Nanobody mutations against a SelT/SelW/SelH family protein

The target is a SelT/SelW/SelH family protein from the Terrabacteria group. Its binding site spans a strand, a helix and the loop between them, with leucine and valine side chains bordered by both acidic and basic residues.

Target sequence: MTEAQGHAHGDEGIAKVDIRVEGCSSQGSAWRVSSIAGEILERFANDVRSFDLARGEEGQSHLDVYFNDRLVLSTKGRAGQSDSLDAKEIEGLISEWKAKAAKS

Starting nanobody: QVQLVESGGGVVQAGGSLRLSCAASGSDVHIHEMAWYRQAPGNVRRLVAAIRTASGTTNYEDSVRGRFTISRDNAENTVSLQMNSLKPEDTAIYYCNVNYPDWDRQEVLESWGQGTQVTVSS

Folding the sequences together gives this model.
């Protein structure tokens, strides 16, 4: 095989997404996001190509979630929980991504 | 664009209760988080309570914990703030806030309500 697998048809509805979570700068947040990444990669293998963890800026206390390098969720402003992210939030974003891609 | 309509503010005696409501309408978007903020005269706008729509996870400012309850009606895209045991220090303009993705631009947007006055007399 000389090229990556393409889409089945012209609507682009089956493209996989690259997920990146920035702000994993503390040990606690890195462990929590790593657990989410493992769950998402296992359960959504058909939808997600990669799940990257990144530190973000030095001292960043919140998490930013990117789909294909574009911001789709930020935990900034979650008082006392600015590094808190739920797996269900990522799952919901994946579902919306799929639904939006299917309509295009 | 999400439009927000707030209701339920007013004047109440200390120890009383009020329920704020905010209905989100407009474009076909999935709201990630719904929140209430408040601003007293001469102060910055501060978070009061928030609820994550996918998980139902809530968080509260320390001064309202145990007195205020944020809840969401999934069917109506409505967020409410039940405010019990009200104190004069709770006097402020309360603002509804929502966050949602713009999937066409792949960015997170937010919308704010116009604000509703809550006045707690002693």
């Amino acid at each position: 095989m000389t090229e990556a697998q393409g889409h089945a048809h012209g609507d682009e509805g089956i493209a996989k997404v690259d997920i990146r979570v920035e702000g994993c700068s503390s040990q606690g947040s890195a462990w929590r996001v790593s657990s989410i990444a493992g769950e998402i990669l296992e359960r959504f293998a058909n939808d997600v190509r990669s799940f990257d963890l990144a530190r973000g800026e030095e001292g960043q206390s919140h998490l930013d979630v990117y789909f294909n390098d574009r911001l789709v969720l930020s935990t900034k402003g979650r008082a006392g929980q600015s590094d808190s992210l739920d797996a269900k939030e990522i799952e919901g974003l994946i579902s919306e991504w799929k639904a939006k891609a299917a309509k295009s | 664009q999400v439009q927000l309509v707030e209701s339920g503010g007013g004047v109440v005696q200390a120890g009383g209760s009020l329920r704020l409501s905010c209905a989100a309408s407009g474009s076909d978007v999935h709201i990630h988080e719904m929140a209430w903020y408040r601003q007293a005269p001469g102060n910055v706008r501060r978070l009061v309570a928030a609820i994550r729509t996918a998980s139902g996870t809530t968080n509260y400012e320390d001064s309202v914990r145990g007195r205020f309850t944020i809840s969401r009606d999934n069917a109506e895209n409505t967020v409410s703030l039940q405010m019990n045991s009200l104190k004069p220090e709770d006097t402020a303009i309360y603002y509804c806030n929502v966050n949602y993705p713009d999937w066409d631009r792949q960015e997170v947007l937010e919308s704010w309500g116009q604000g509703t006055q809550v006045t707690v007399s002693s």

Residues are numbered sequentially along each chain, without an antibody numbering scheme. All structures and binding effects here are computed and would need confirming by experiment. Each mutant is made from the best design so far and compared with it, and only improvements are carried forward.

The first mutant has arginine in place of His30, a CDR1 residue that rests against Glu96 on the target's helix. Predicted binding is about unchanged. Arg30 forms a salt bridge with Glu96 and reaches target Gly92, but the cost of taking both charges out of water may cancel the gain.

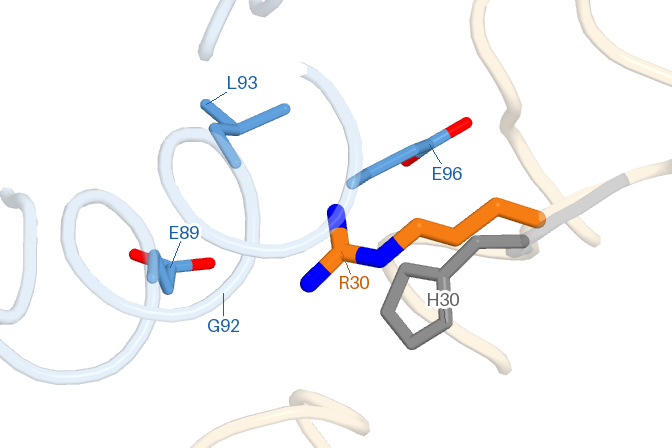
Binder His30 (old side chain, gray) and arginine (new, orange) are shown with target Glu89, Gly92, Leu93 and Glu96 (blue). Dashes in these pictures mark polar contacts in a single prediction; the text counts only contacts that most of the models share.

In CDR2, asparagine takes the place of Arg52, which forms salt bridges with target Asp86 and Glu89, hydrogen bonds to Gln81 and Ser84, and lies against the like-charged Arg78. The predicted effect is negative. No reliable bound arrangement emerges, probably because a short, neutral side chain cannot sustain this polar network.

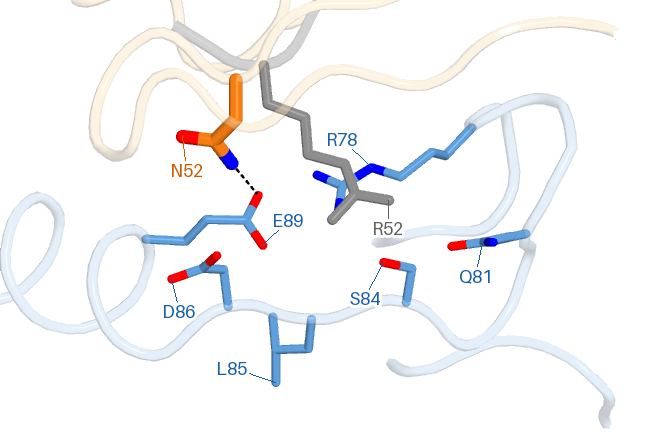
Asparagine in place of binder Arg52 is shown with target Arg78, Gln81, Ser84, Asp86 and Glu89.

Proline in place of Asn59 alters a CDR2 residue that only grazes target Arg78 and Ala79. Predicted affinity falls, and the nanobody's placement becomes uncertain. With so little contact to lose, the likely cause is proline's restriction of the backbone.

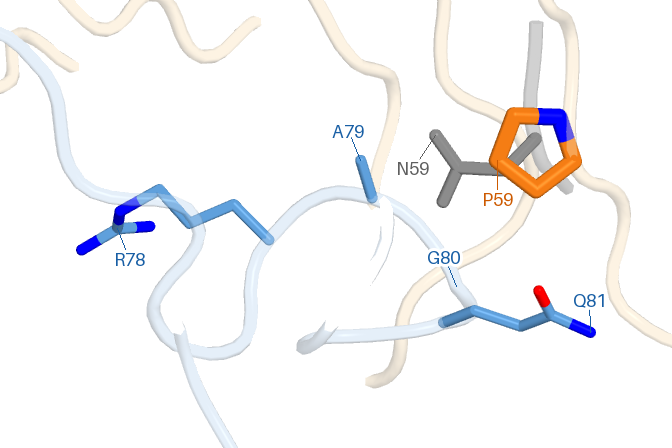
Proline in place of binder Asn59 appears beside target Arg78, Ala79, Gly80 and Gln81.

In CDR3, proline replaces Gln106, which leans on Arg70 of the target's strand. This mutation is predicted to be damaging. The complex cannot be modelled with confidence; proline may distort the loop, forfeit the Arg70 contact, or both.

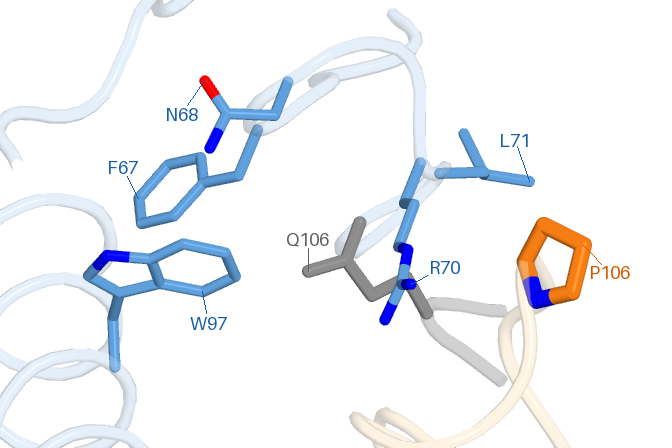
Proline in place of binder Gln106 is drawn with target Phe67, Arg70, Leu71 and Trp97.

Glycine in place of Ala54 removes a CDR2 methyl group that sits against Lys88 and Glu89 on the target's helix. Predicted binding is reduced, with no dependable model of the complex. Lost packing and a more flexible loop are both plausible causes.

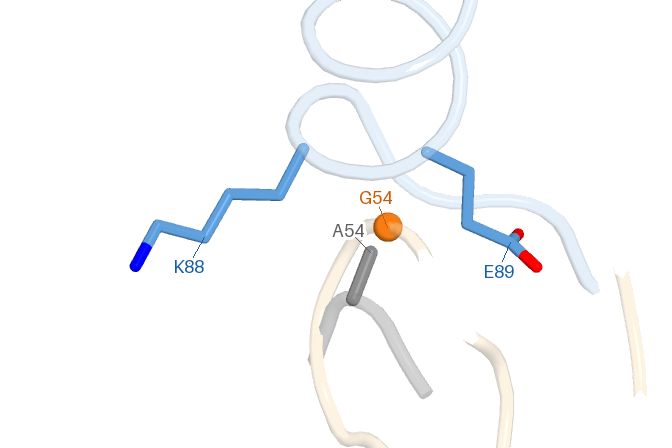
Glycine in place of binder Ala54 is shown with target Lys88 and Glu89.

Phenylalanine replaces Trp103 in CDR3, which contacts target Phe67, Val72, Leu93, Trp97 and Lys100 and hydrogen bonds to Glu96. The mutation is predicted to be tolerated. Phe103 lies against target Leu71 and Val72, leaving the helix, which suggests that a smaller aromatic ring can find comparable packing along the strand.

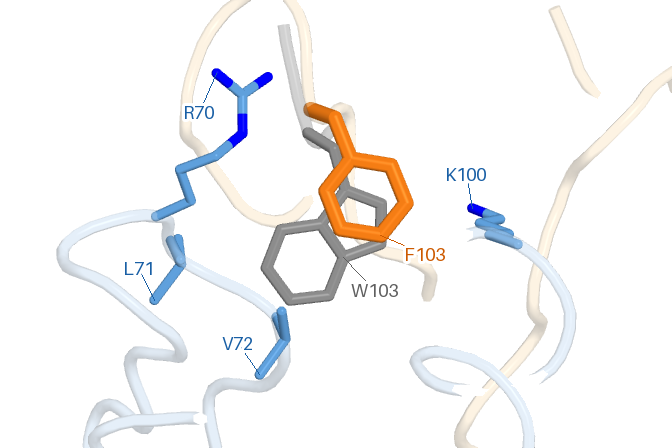
Phenylalanine in place of binder Trp103 appears with target Arg70, Leu71, Val72 and Lys100, the old binder overlaid on the new pose.

Lysine in place of Glu33 reverses the charge of a CDR1 residue that forms a salt bridge with target Arg78. The modelled interface deteriorates, and no convincing pose is found. The likely reason is that attraction to Arg78 becomes repulsion, in a spot where the binder's Arg52 already adds positive charge.

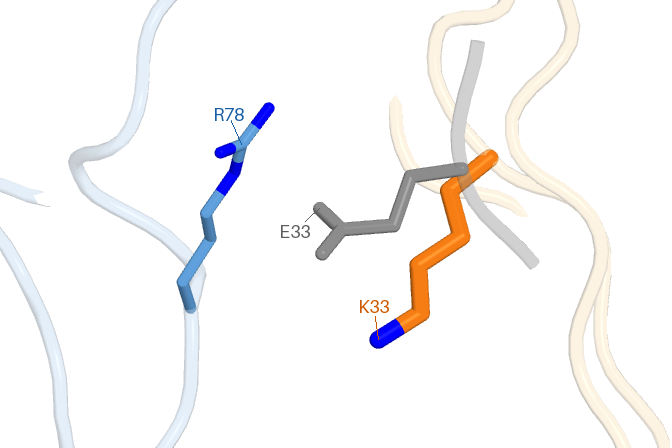
Lysine in place of binder Glu33 is shown with target Arg78.

Glycine replaces Asp104, the CDR3 residue that forms a salt bridge with target Lys100. Predicted affinity falls. The bound arrangement is unresolved, and this mutant alone cannot separate the loss of the charge pair from the extra backbone freedom of glycine.

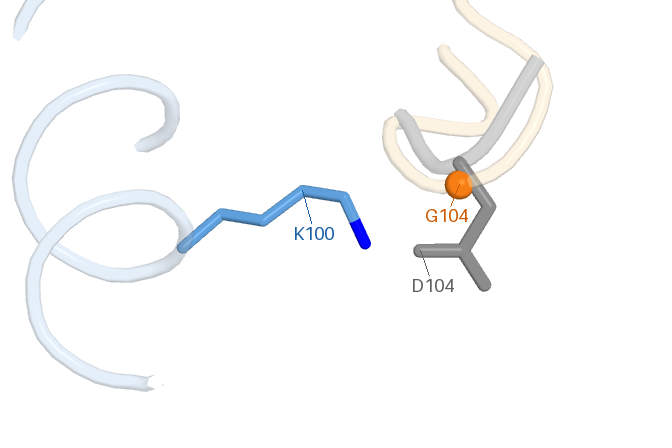
Glycine in place of binder Asp104 is drawn with target Lys100.

Histidine in place of Arg52 puts a ring where the arginine pairs with target Asp86 and Glu89 and bonds to Gln81 and Ser84. This is predicted to be damaging, and it yields no trustworthy pose. Histidine can hydrogen bond, but it is shorter and mostly uncharged, so it probably shares the limitations of asparagine.

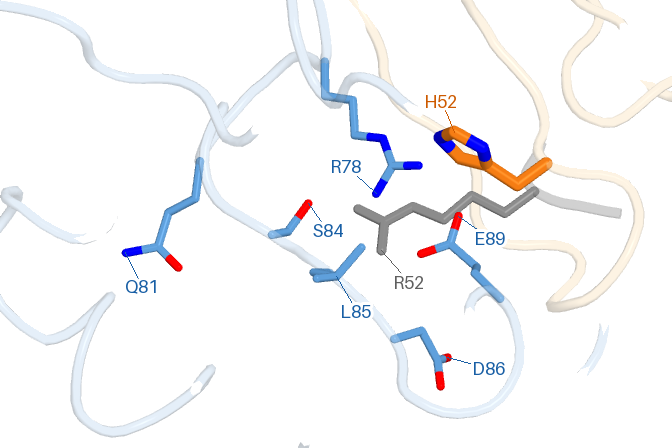
Histidine in place of binder Arg52 appears with target Arg78, Gln81, Ser84, Asp86 and Glu89.

Asparagine replaces His30, the CDR1 contact with target Glu96. The predicted effect is roughly neutral. Asn30 still touches Glu96, although the binder's His32 loses its hydrogen bond to the backbone of target Val72. Position 30 seems to accept polar side chains of quite different sizes.

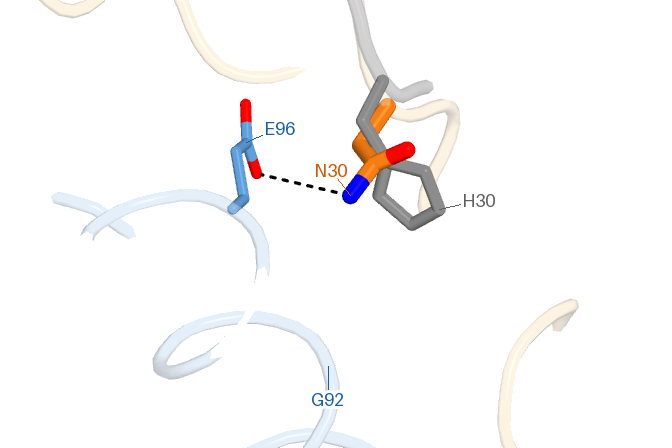
Asparagine in place of binder His30 is shown with target Gly92 and Glu96.

Asparagine in place of Ser55 enlarges a CDR2 residue that hydrogen bonds to target Asp86 and nestles against Lys88. Predicted binding is reduced, and the new contacts cannot be assigned reliably. The small hydroxyl probably fits beside Asp86 in a way that the longer amide cannot.

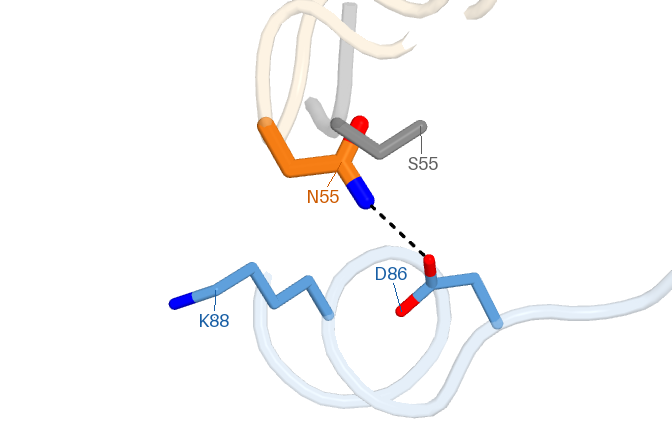
Asparagine in place of binder Ser55 is drawn with target Asp86 and Lys88.

Lysine replaces Arg105, a CDR3 residue with no consistent target contact. Predicted affinity stays about level. Lys105 also stays clear of the target, as might be expected for an exchange that preserves charge outside the interface.

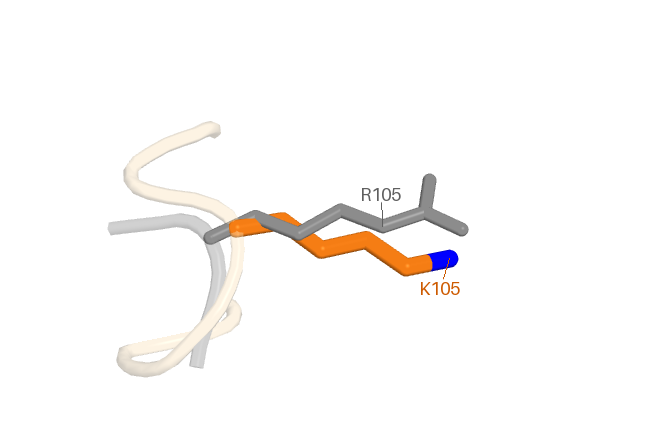
Lysine in place of binder Arg105 is shown with the old binder overlaid on the new pose and no target residue near enough to draw.

Arginine in place of Asp104 reverses the charge that pairs with target Lys100. The mutation is predicted to be tolerated. Arg104 makes no lasting contact, binder His32 loses its hold on target Val72 and Leu93, and binder Trp103 parts from target Trp97. The salt bridge thus appears dispensable, so the earlier penalty for glycine more likely reflects loop flexibility.

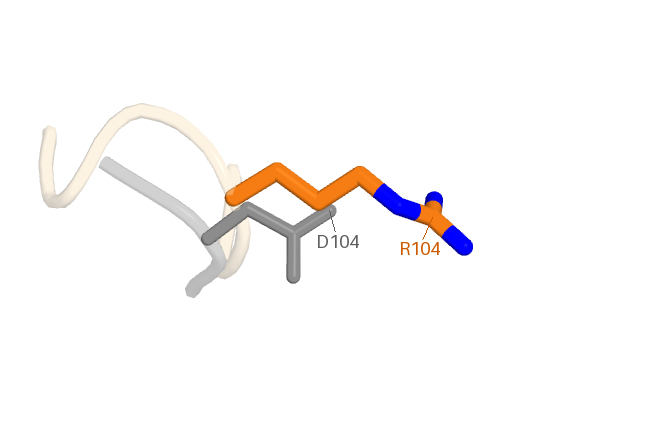
Arginine in place of binder Asp104 is shown with the old binder overlaid on the new pose and no target residue within drawing range.

Arginine replaces Asn99, a CDR3 residue that makes no regular contact with the target. Predicted binding is improved, and this mutant becomes the best design so far. Arg99 hydrogen bonds to the backbone of Lys76 in the target's loop. Its length probably lets it reach a backbone carbonyl too distant for asparagine.

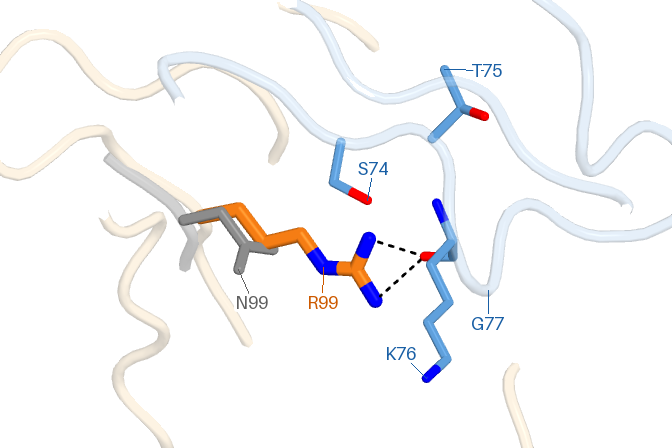
Arginine in place of binder Asn99 appears with target Ser74, Thr75, Lys76 and Gly77.

With Arg99 carried forward, glutamate replaces Arg52, which still pairs with target Asp86 and Glu89 and bonds to Ser84. The predicted effect is strongly negative. No credible complex emerges, most likely because the mutation removes the salt bridges and sets a negative charge against the target's acidic residues.

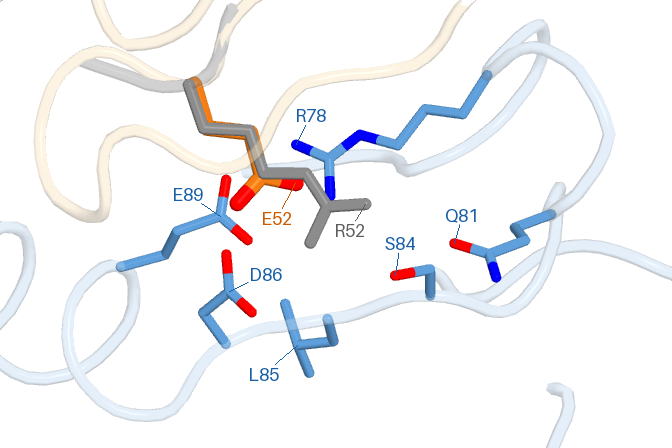
Glutamate in place of binder Arg52 is overlaid on the earlier design's pose, with target Arg78, Ser84, Asp86 and Glu89.

Phenylalanine in place of Val108 enlarges a CDR3 side chain lying along target Leu71, Val72 and Leu73. Predicted binding is essentially unchanged, so valine stays. Phe108 keeps those contacts and adds target Ser74, suggesting that the strand has room for more hydrophobic bulk but offers little reward for it.

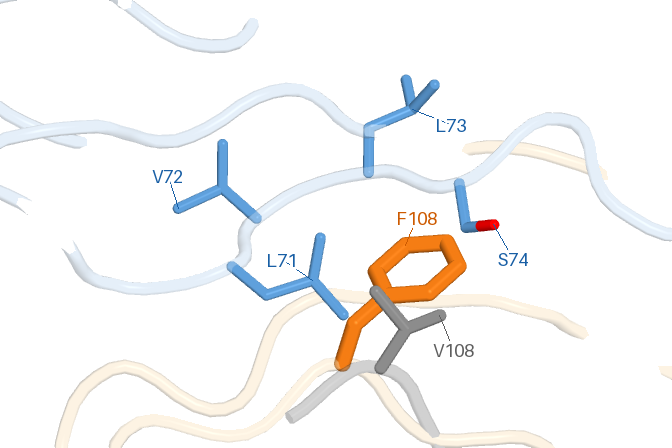
Phenylalanine in place of binder Val108 is shown with target Leu71, Val72, Leu73 and Ser74.

Tyrosine replaces Arg52, the CDR2 partner of target Ser84, Asp86 and Glu89. Predicted affinity falls sharply, leaving the pose undetermined. Tyrosine offers length and a hydroxyl but no positive charge. Together with asparagine, histidine and glutamate, it suggests that this spot needs arginine's combination of reach, charge and hydrogen bond donors.

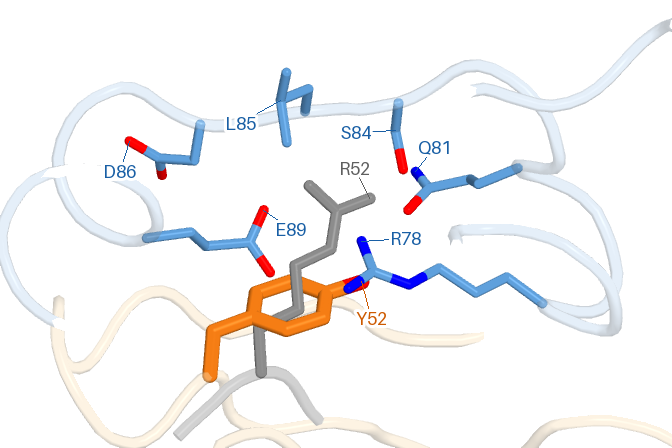
Tyrosine in place of binder Arg52 is drawn with target Arg78, Gln81, Ser84, Asp86 and Glu89.

Tyrosine in place of Pro101 changes a CDR3 residue that touches target Val72. The modelled interface improves greatly, making this mutant the best design so far. Tyr101 also touches Val72, and the contact changes lie elsewhere. In CDR1, Asp28 gains a salt bridge with target Lys100, and His30 settles against target Gly92 and Leu93. Binder Arg52 loses its packing against target Asp86 while keeping the salt bridge, and binder Trp103 leaves target Phe67 and Val72. Removing proline may let the loops reseat against the helix, though this mutant cannot distinguish that from an effect of the tyrosine ring.

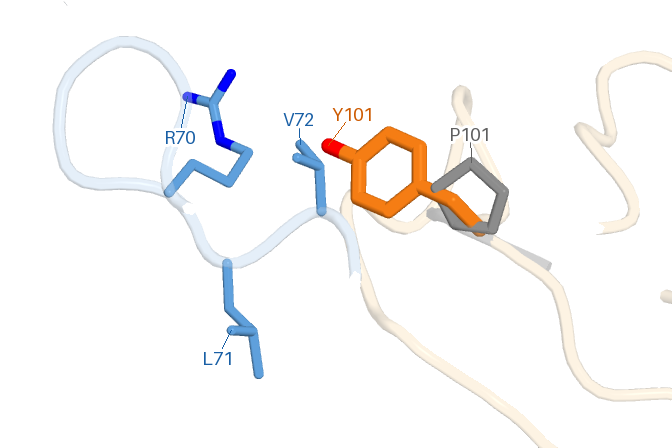
Tyrosine in place of binder Pro101 appears with target Arg70, Leu71 and Val72.

On the design carrying Arg99 and Tyr101, arginine replaces Asn59, which now hydrogen bonds to the backbone of target Ala79 and touches Gln81. The mutation is predicted to be tolerated, with no gain, and is not kept. Arg59 retains only the Gln81 contact. The hydrogen bond therefore seems optional, which fits a backbone explanation for the earlier proline result.

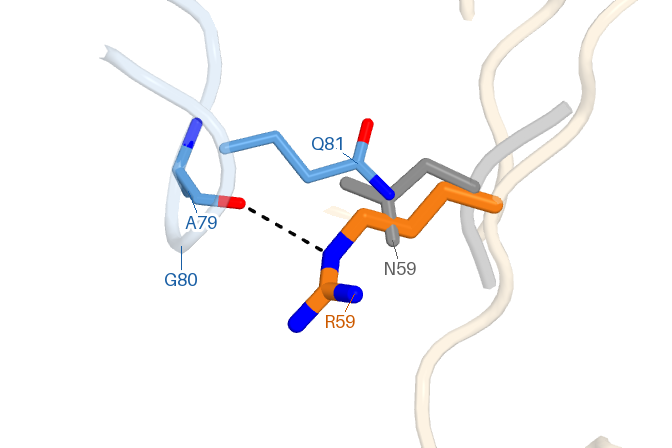
Arginine in place of binder Asn59 is shown with target Ala79, Gly80 and Gln81.

The best design overall has arginine in place of Asn99 and tyrosine in place of Pro101. Its predicted binding is greatly improved over the starting nanobody, and its interface is modelled with confidence.

Final nanobody: QVQLVESGGGVVQAGGSLRLSCAASGSDVHIHEMAWYRQAPGNVRRLVAAIRTASGTTNYEDSVRGRFTISRDNAENTVSLQMNSLKPEDTAIYYCNVRYYDWDRQEVLESWGQGTQVTVSS

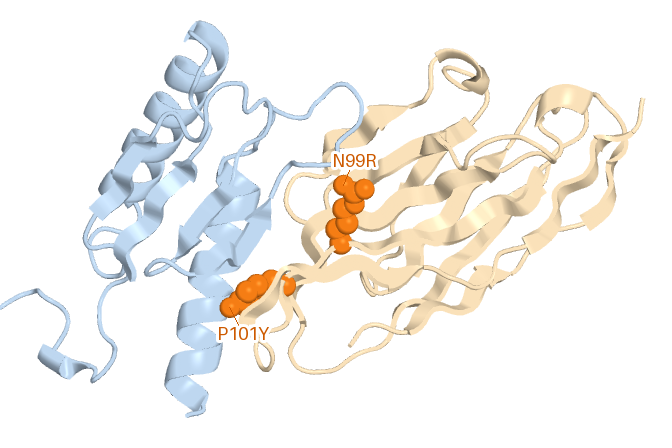
The whole final complex shows the target in pale blue and the binder in pale orange, with side chains that differ from the start as orange spheres.

Against this target, the predictions favor a binder anchored by Arg52, whose long, positive side chain engages target Asp86, Glu89, Gln81 and Ser84. Around it they favor an acidic residue at binder position 33 facing target Arg78, alanine at 54 against the helix, and a small hydroxyl at 55 for target Asp86. Binder Thr57 also bonds to Asp86, and binder His32 to the backbone of target Val72, though neither is varied here.

In CDR3, the predictions favor arginine at 99, which reaches the backbone of target Lys76 and Gly77 in the final model, and tyrosine at 101 beside target Val72. They support an aromatic residue at binder position 103, glutamine at 106 against target Arg70, and a hydrophobic residue at 108 along the strand. Binder positions 30, 59, 104 and 105 accept other polar or charged side chains without predicted gain. The changes the predictions disfavor are replacing Arg52, a positive charge at 33, a larger side chain at 55, glycine at 54 or 104, and proline at 59, 101 or 106.